Mutating a nanobody against a Spirosoma response regulator

The starting design is a 112-residue nanobody with no reliably modelled position on its target, a response regulator from Spirosoma. Every structure and binding effect described here is a computed prediction, and none has been measured.

Target sequence, possibly one domain of the protein: MKVPAGSQTIVYIDSDHDDHFLIGTLFNEIAPERPVRYFSSAEPALAYLRQSEQQPFIILCEVMLRGMSGLELRETIQADEQLVKRCIPFIFMSNPVTQHLIEKAFGLTVQGFFEKSASRQQQKQELELIFKYWQTSYHPNRT

Starting nanobody: EVQLVESGGGLVQAGGSLRLSCVASGITISTHHMAWYRQPPGNERDWVATIGQDEILYADSVKGRFTVSRDNAKNTLYLQMNSLEPEDTATYYCWDEDSLIWGQGTLVTVSS

The predicted pose of the binder on its target:
Amino acid sequence: MKVPAGSQTIVYIDSDHDDHFLIGTLFNEIAPERPVRYFSSAEPALAYLRQSEQQPFIILCEVMLRGMSGLELRETIQADEQLVKRCIPFIFMSNPVTQHLIEKAFGLTVQGFFEKSASRQQQKQELELIFKYWQTSYHPNRT
Amino acid sequence: EVQLVESGGGLVQAGGSLRLSCVASGITISTHHMAWYRQPPGNERDWVATIGQDEILYADSVKGRFTVSRDNAKNTLYLQMNSLEPEDTATYYCWDEDSLIWGQGTLVTVSS
């Protein structure tokens, strides 16, 4: 039996406990086969990325985190040659969304920026779009 | 019913040691990613340490002083805290990443 190595794990970073639970139910509906790593702040996520030999499929990150922000996390990843070479898709999911935040995020070359939807159905549709795109596109972490 | 219950907190002098326990019930944690967080008075909850099947991670502020471990037979997570400093004063929480459950916390006070 061939088991794919790496690129299966979803990394979800958000300081809001209720958002972890809600998003987890959507992950179970959309991609029940993918392991999920939940982080309540950026520091443990960064430690995980630096020490893990496995490469995540995708990083979904809130901009507004307590302590190190999502923008600071992305900036740290870009400054680290070992991490940036891993080419893990990094996507913000945040509320609120402003033009200024979008410009800063894309200045850091993120792979997407989405608003957390008030509607579960709309948020599910957004996640389905994101996962389908990265599942089908050629990129270094695809397996 | 899933519960995580922390214990072992208390008052200790700087330089001292404490061992915290987190007993899990309603789930088996042997393969889970579990973490310790702490919330200093008037501050946000900070990450301390994570343990998984093949993974142990520490925040820089506690490396070399704290050790996270797990006893699968007792379904219990531990945090051994040595060389405690007043800045380690906080309520310490157990977190089970796989079930998304927090414990209620145990208070550690380090006096100078």

Residues are numbered sequentially along each chain, without an antibody numbering scheme. Each step mutates the parent, meaning the best design so far, and is judged against it.

We begin with asparagine in place of His32 in CDR1 and aspartate in place of Leu100 in CDR3. Together they are predicted to stabilize the complex greatly. The nanobody now has a defined pose, with its Asp100 resting against the target's His17, while its Asn32 makes no consistent contact. Neither mutation is tested alone, so the credit cannot be divided. Both pass into the new parent.

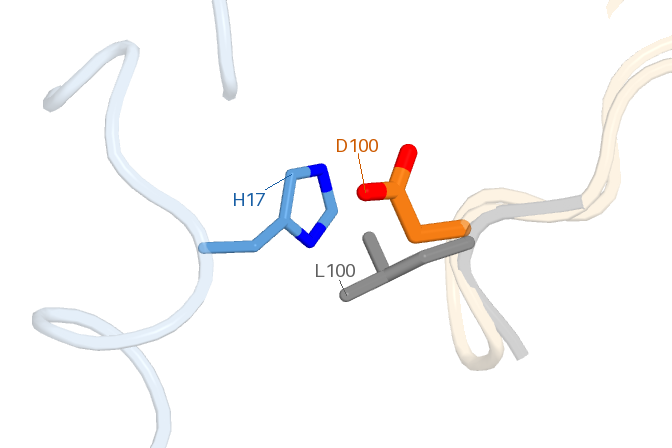
Aspartate in place of Leu100 beside the target's His17, with the old binder laid onto the new pose; the old side chain is gray, the new one orange and target residues blue. Dashes in these pictures mark polar contacts in a single prediction; the text counts only contacts that most of the models share.

With glutamine in place of Asp100, predicted affinity decreases. Glutamine keeps the packing against the target's His17 and adds a hydrogen bond to it, so the contacts do not explain the loss. An extra hydrogen bond is no guarantee of improvement, and the parent keeps Asp100.

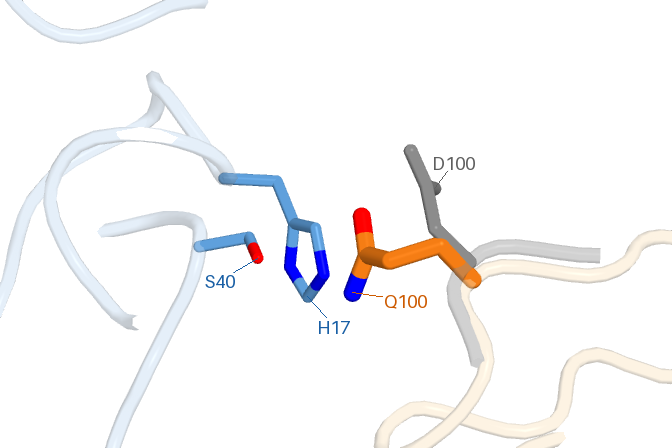
Glutamine in place of Asp100, with the target's His17 and Ser40.

Aspartate in place of Glu55 in CDR2, together with histidine in place of Trp95 in CDR3, is predicted to make a better binder. Like the glutamate, Asp55 forms a salt bridge with the target's Arg37 and packs against its Tyr48. His95 only grazes the target's His17, which the tryptophan packed against, and the binder's Glu97 loses its own salt bridge to Arg37. The shorter acid may hold its charge in place with less flexibility, but the step does not isolate either mutation. Both are carried forward.

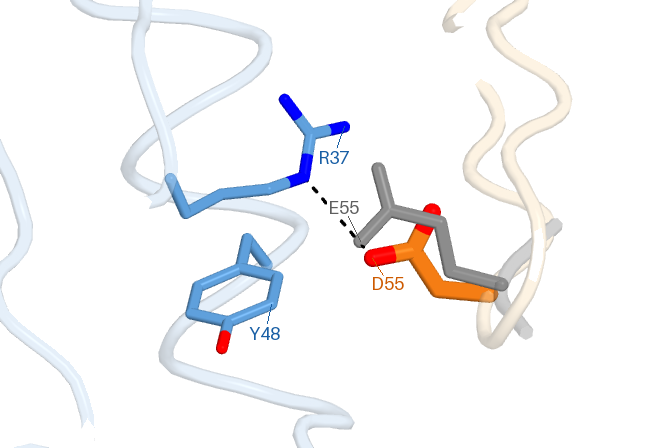
Aspartate in place of Glu55, with the target's Arg37 and Tyr48.

Phenylalanine in place of His95 destabilizes the modelled complex. A slight contact with the target's His17 gives way to an equally slight one with its Ser40, and the binder's Asp98 gains a backbone hydrogen bond to His17. These changes offer no clear cause, though phenylalanine does lack histidine's ability to hydrogen-bond. His95 stays.

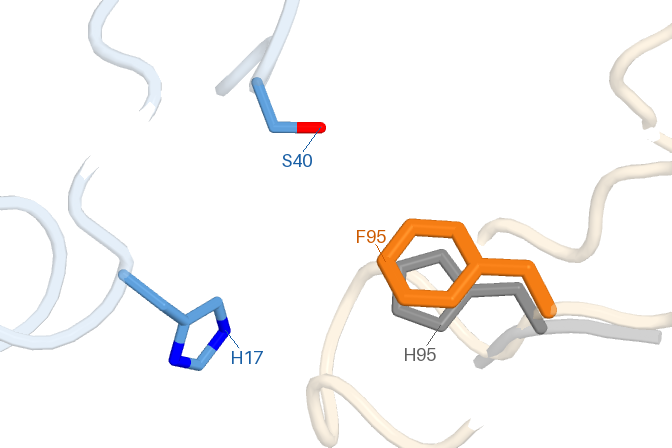
Phenylalanine in place of His95, with the target's His17 and Ser40.

When threonine goes in place of Asp55, predicted affinity falls sharply. The aspartate paired with the target's Arg37 and lay against its Tyr48, whereas the variant has no dependable pose. Both acids seen at this position form the salt bridge and neutral threonine cannot, which suggests that the charge helps anchor the nanobody. Asp55 is retained.

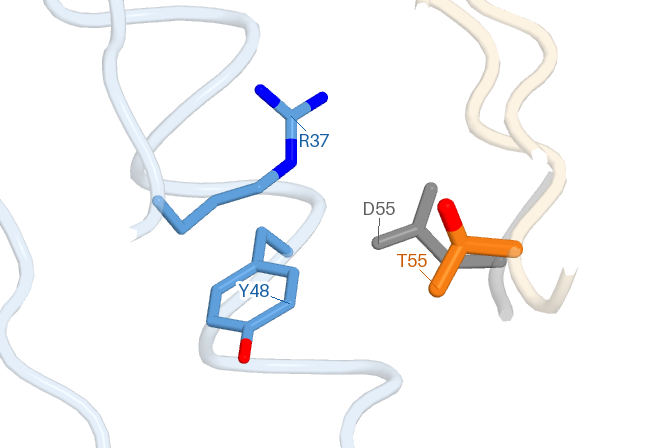
Threonine in place of Asp55, with the target's Arg37 and Tyr48.

Phenylalanine in place of His33 in CDR1, combined with lysine in place of Asp100, is predicted to leave a much poorer binder. His33 hydrogen-bonded to the target's Arg37 and packed against it. Phe33 packs against the target's Arg37, Phe39 and Tyr48 without that bond, and Lys100 reaches the target's His20 as well as His17. The pose shifts: the binder's Glu44 gains a hydrogen bond to the backbone of target Gly67, and the binder's Asp98 takes over the Arg37 salt bridge from Asp55. Disturbing the partners of Arg37 may be the cost, though either mutation could be responsible. Neither is kept.

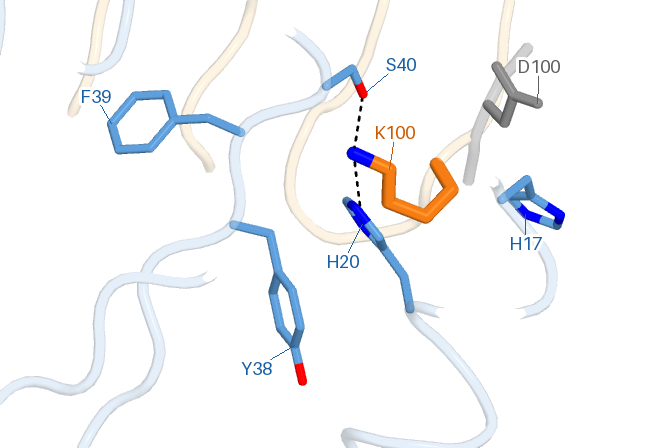
Lysine in place of Asp100, with the target's His17, His20, Tyr38, Phe39 and Ser40.

Serine in place of Thr50 in CDR2 leaves the predicted stability essentially unchanged. Threonine only brushes the target's Arg37 and Pro44, and serine brushes Pro44 alone. The missing methyl group apparently contributes little, and the parent stays as it is.

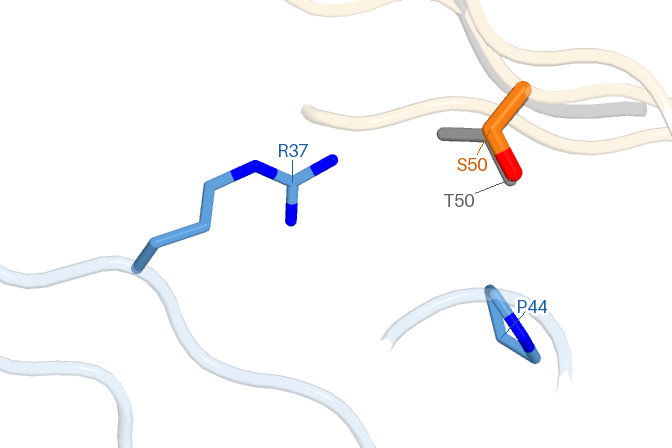
Serine in place of Thr50, with the target's Arg37 and Pro44.

With leucine in place of Tyr58, also in CDR2, predicted affinity holds. Tyrosine makes a glancing contact with the target's Ala47, and leucine does the same with Ala47 and Gln51. This position seems too peripheral for the ring to matter much. Tyr58 remains.

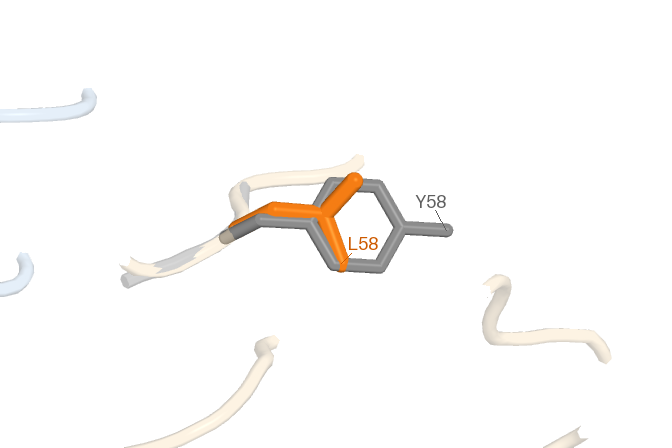
Leucine in place of Tyr58, with no target residue near enough to be drawn.

Asparagine in place of the neighboring Leu57 is predicted to give a far poorer binder. Leucine nestles against the target's Phe39, Ala47, Tyr48 and Gln51, a largely nonpolar patch, but with asparagine no reliable pose emerges. The two side chains are similar in size, so the likely problem is placing a polar amide on a surface that suits hydrocarbon. The mutation is dropped.

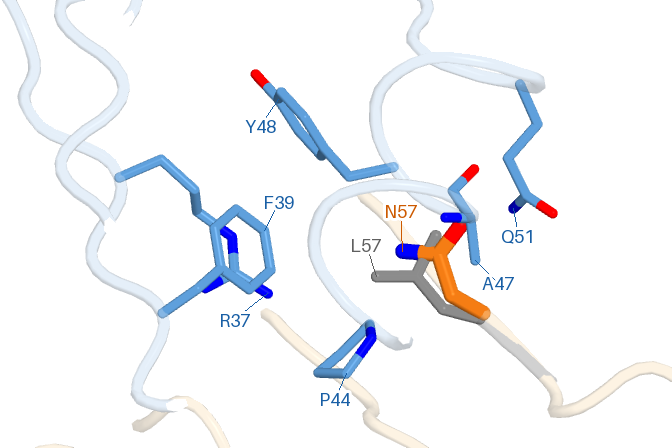
Asparagine in place of Leu57, laid onto the parent's pose, with target residues including Phe39, Ala47, Tyr48 and Gln51.

Histidine in place of Leu57, along with alanine in place of Glu97 in CDR3, strongly destabilizes the predicted complex. In the parent, Leu57 covers its patch while Glu97 makes a backbone hydrogen bond to the target's His17 and another hydrogen bond to its Ser40. The variant has no settled pose. A polar ring may suit the patch poorly, and alanine has no side-chain group to hydrogen-bond with, but the two effects cannot be separated. The parent is unchanged.

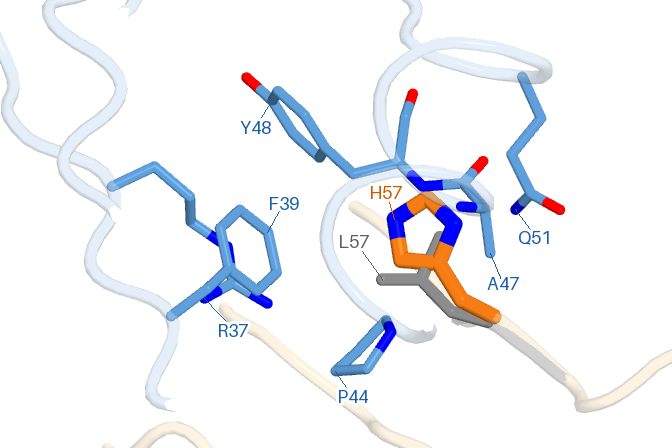
Histidine in place of Leu57, laid onto the parent's pose, with target residues including Phe39, Ala47, Tyr48 and Gln51.

With alanine in place of Leu57, predicted affinity drops steeply. Leucine's packing against the target's Phe39, Ala47, Tyr48 and Gln51 again gives way to an uncertain pose. Alanine is nonpolar but small, so this result and the asparagine one imply that the patch needs both hydrophobicity and bulk. Leu57 stays.

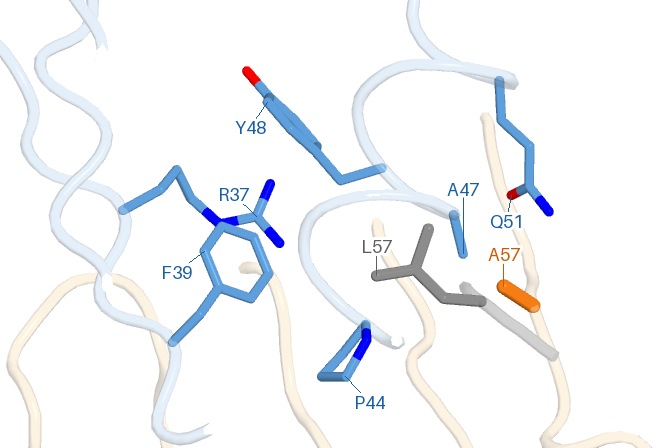
Alanine in place of Leu57, with target residues including Phe39, Ala47, Tyr48 and Gln51.

Phenylalanine in place of Asp100 is predicted to produce a better binder. Where aspartate packed only against the target's His17, the ring lies across its Ser15, Asp16, His17 and His20. The pose shifts, and new hydrogen bonds join the binder's Tyr37 to target Ser41, the binder's Glu44 to the backbone of target Gly67, and the binder's His95 to target Ser40. The gain plausibly comes from both the broad nonpolar ring and the resettled interface. This variant becomes the parent.

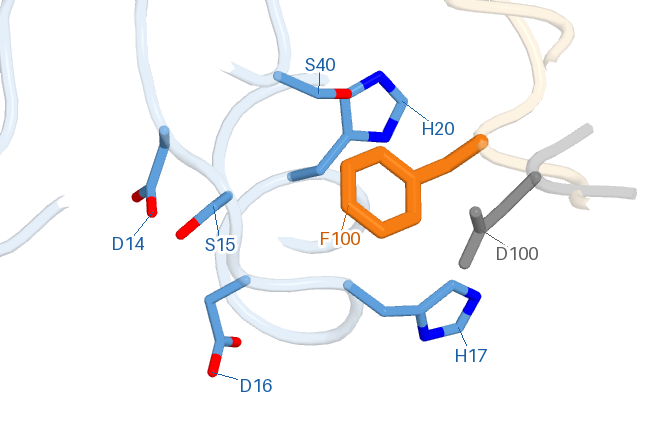
Phenylalanine in place of Asp100, with target residues including Ser15, Asp16, His17 and His20.

Asparagine in place of Asp98 in CDR3 leaves the modelled complex about as stable as before. Both side chains merely skim the target's His20 and Tyr38, so the charge here seems dispensable. The binder's His33 loses its hydrogen bond to the target's Arg37 at no evident cost. The parent keeps Asp98.

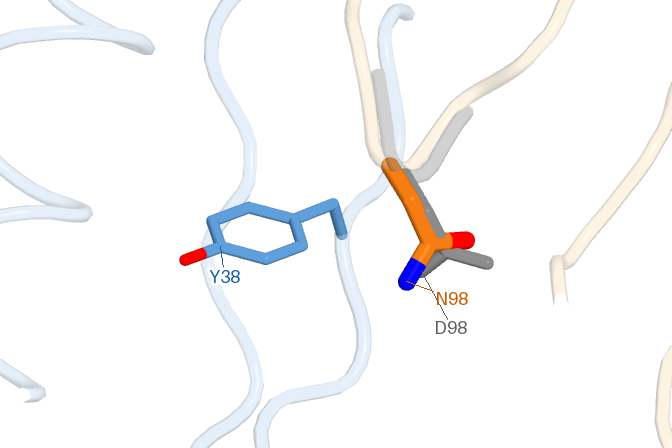
Asparagine in place of Asp98, with the target's Tyr38.

With histidine in place of Phe100, predicted affinity decreases greatly. Histidine still packs against the target's His17 and His20, and hydrogen-bonds to the latter, but it trades contact with the target's Ser15 and Asp16 for Phe21 and Tyr38. The binder's Glu97 also loses the backbone hydrogen bond it makes to His20 in the parent. A ring alone is evidently insufficient, perhaps because this smaller, polar one settles differently and disturbs the loop. Phe100 is retained.

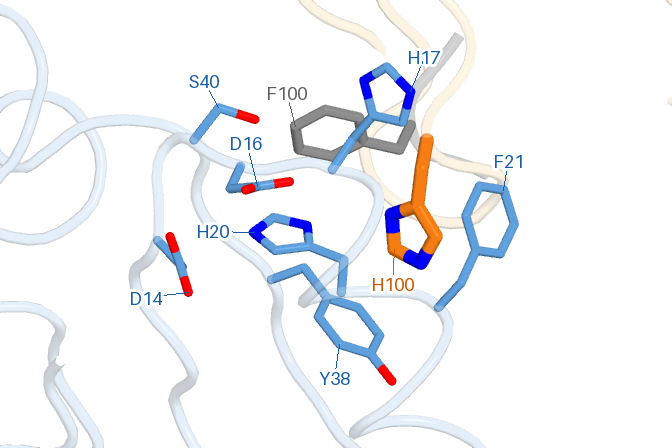
Histidine in place of Phe100, with target residues including Asp16, His17, His20, Phe21 and Tyr38.

Asparagine in place of Glu97, with alanine in place of Ser99 in the same loop, is predicted to leave a poorer binder. Asn97 preserves the hydrogen bonds to the target's His20 and Ser40 but loses glutamate's packing against the target's Phe39 and Ser40. Residue 99 only grazes His20 in either form. The shorter, uncharged side chain at 97 is a plausible cause, though the alanine cannot be ruled out. Neither mutation is adopted.

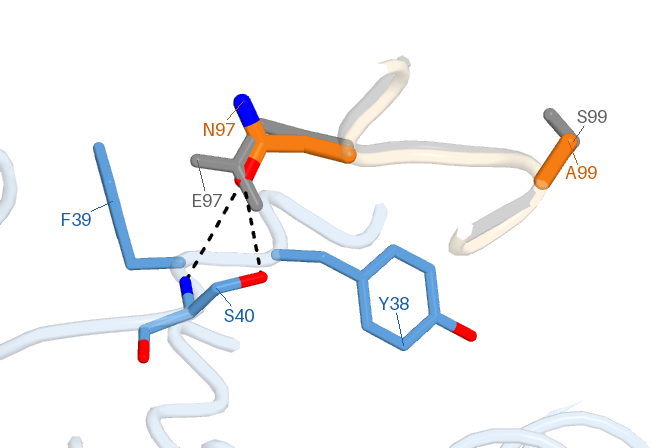
Asparagine in place of Glu97 and alanine in place of Ser99, with the target's Tyr38, Phe39 and Ser40.

The best design overall carries Asn32, Asp55, His95 and Phe100. It is predicted to bind far better than the starting nanobody, with a confidently modelled interface.

Final nanobody: EVQLVESGGGLVQAGGSLRLSCVASGITISTNHMAWYRQPPGNERDWVATIGQDDILYADSVKGRFTVSRDNAKNTLYLQMNSLEPEDTATYYCHDEDSFIWGQGTLVTVSS

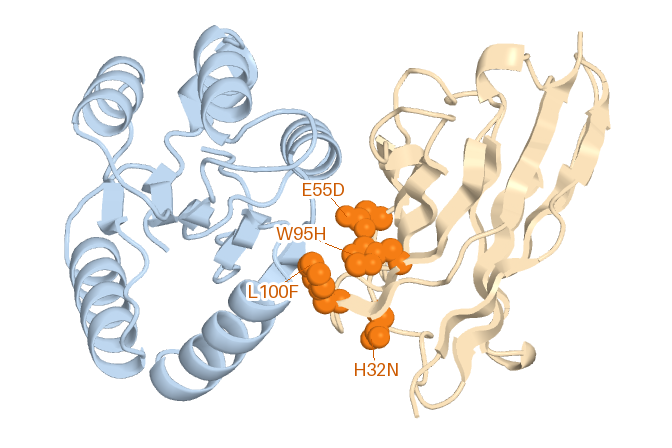
The whole final complex, with the target pale blue, the binder pale orange and side chains that differ from the start as orange spheres.

For this target, the predictions favor an acid at binder position 55 to pair with the target's Arg37, a bulky hydrophobic leucine at 57 against the target's Ala47, Tyr48 and Gln51, and phenylalanine at 100 across the target's Ser15, Asp16, His17 and His20. With less certainty, they favor the binder's His95 and Glu97 for hydrogen bonding to target Ser40, and its His33 beside target Arg37. The framework adds support: the binder's Trp47 packs against the target's Glu43, Pro44 and Ala47, and its Tyr37 and Glu44 supply hydrogen bonds, although its Arg45 sits near the like-charged target Arg66. Binder positions 50, 58 and 98 tolerate the substitutions tried. The predictions argue against removing the charge at 55, making 57 small or polar, and giving up nonpolar packing at 100 for a polar side chain, even one that adds a hydrogen bond.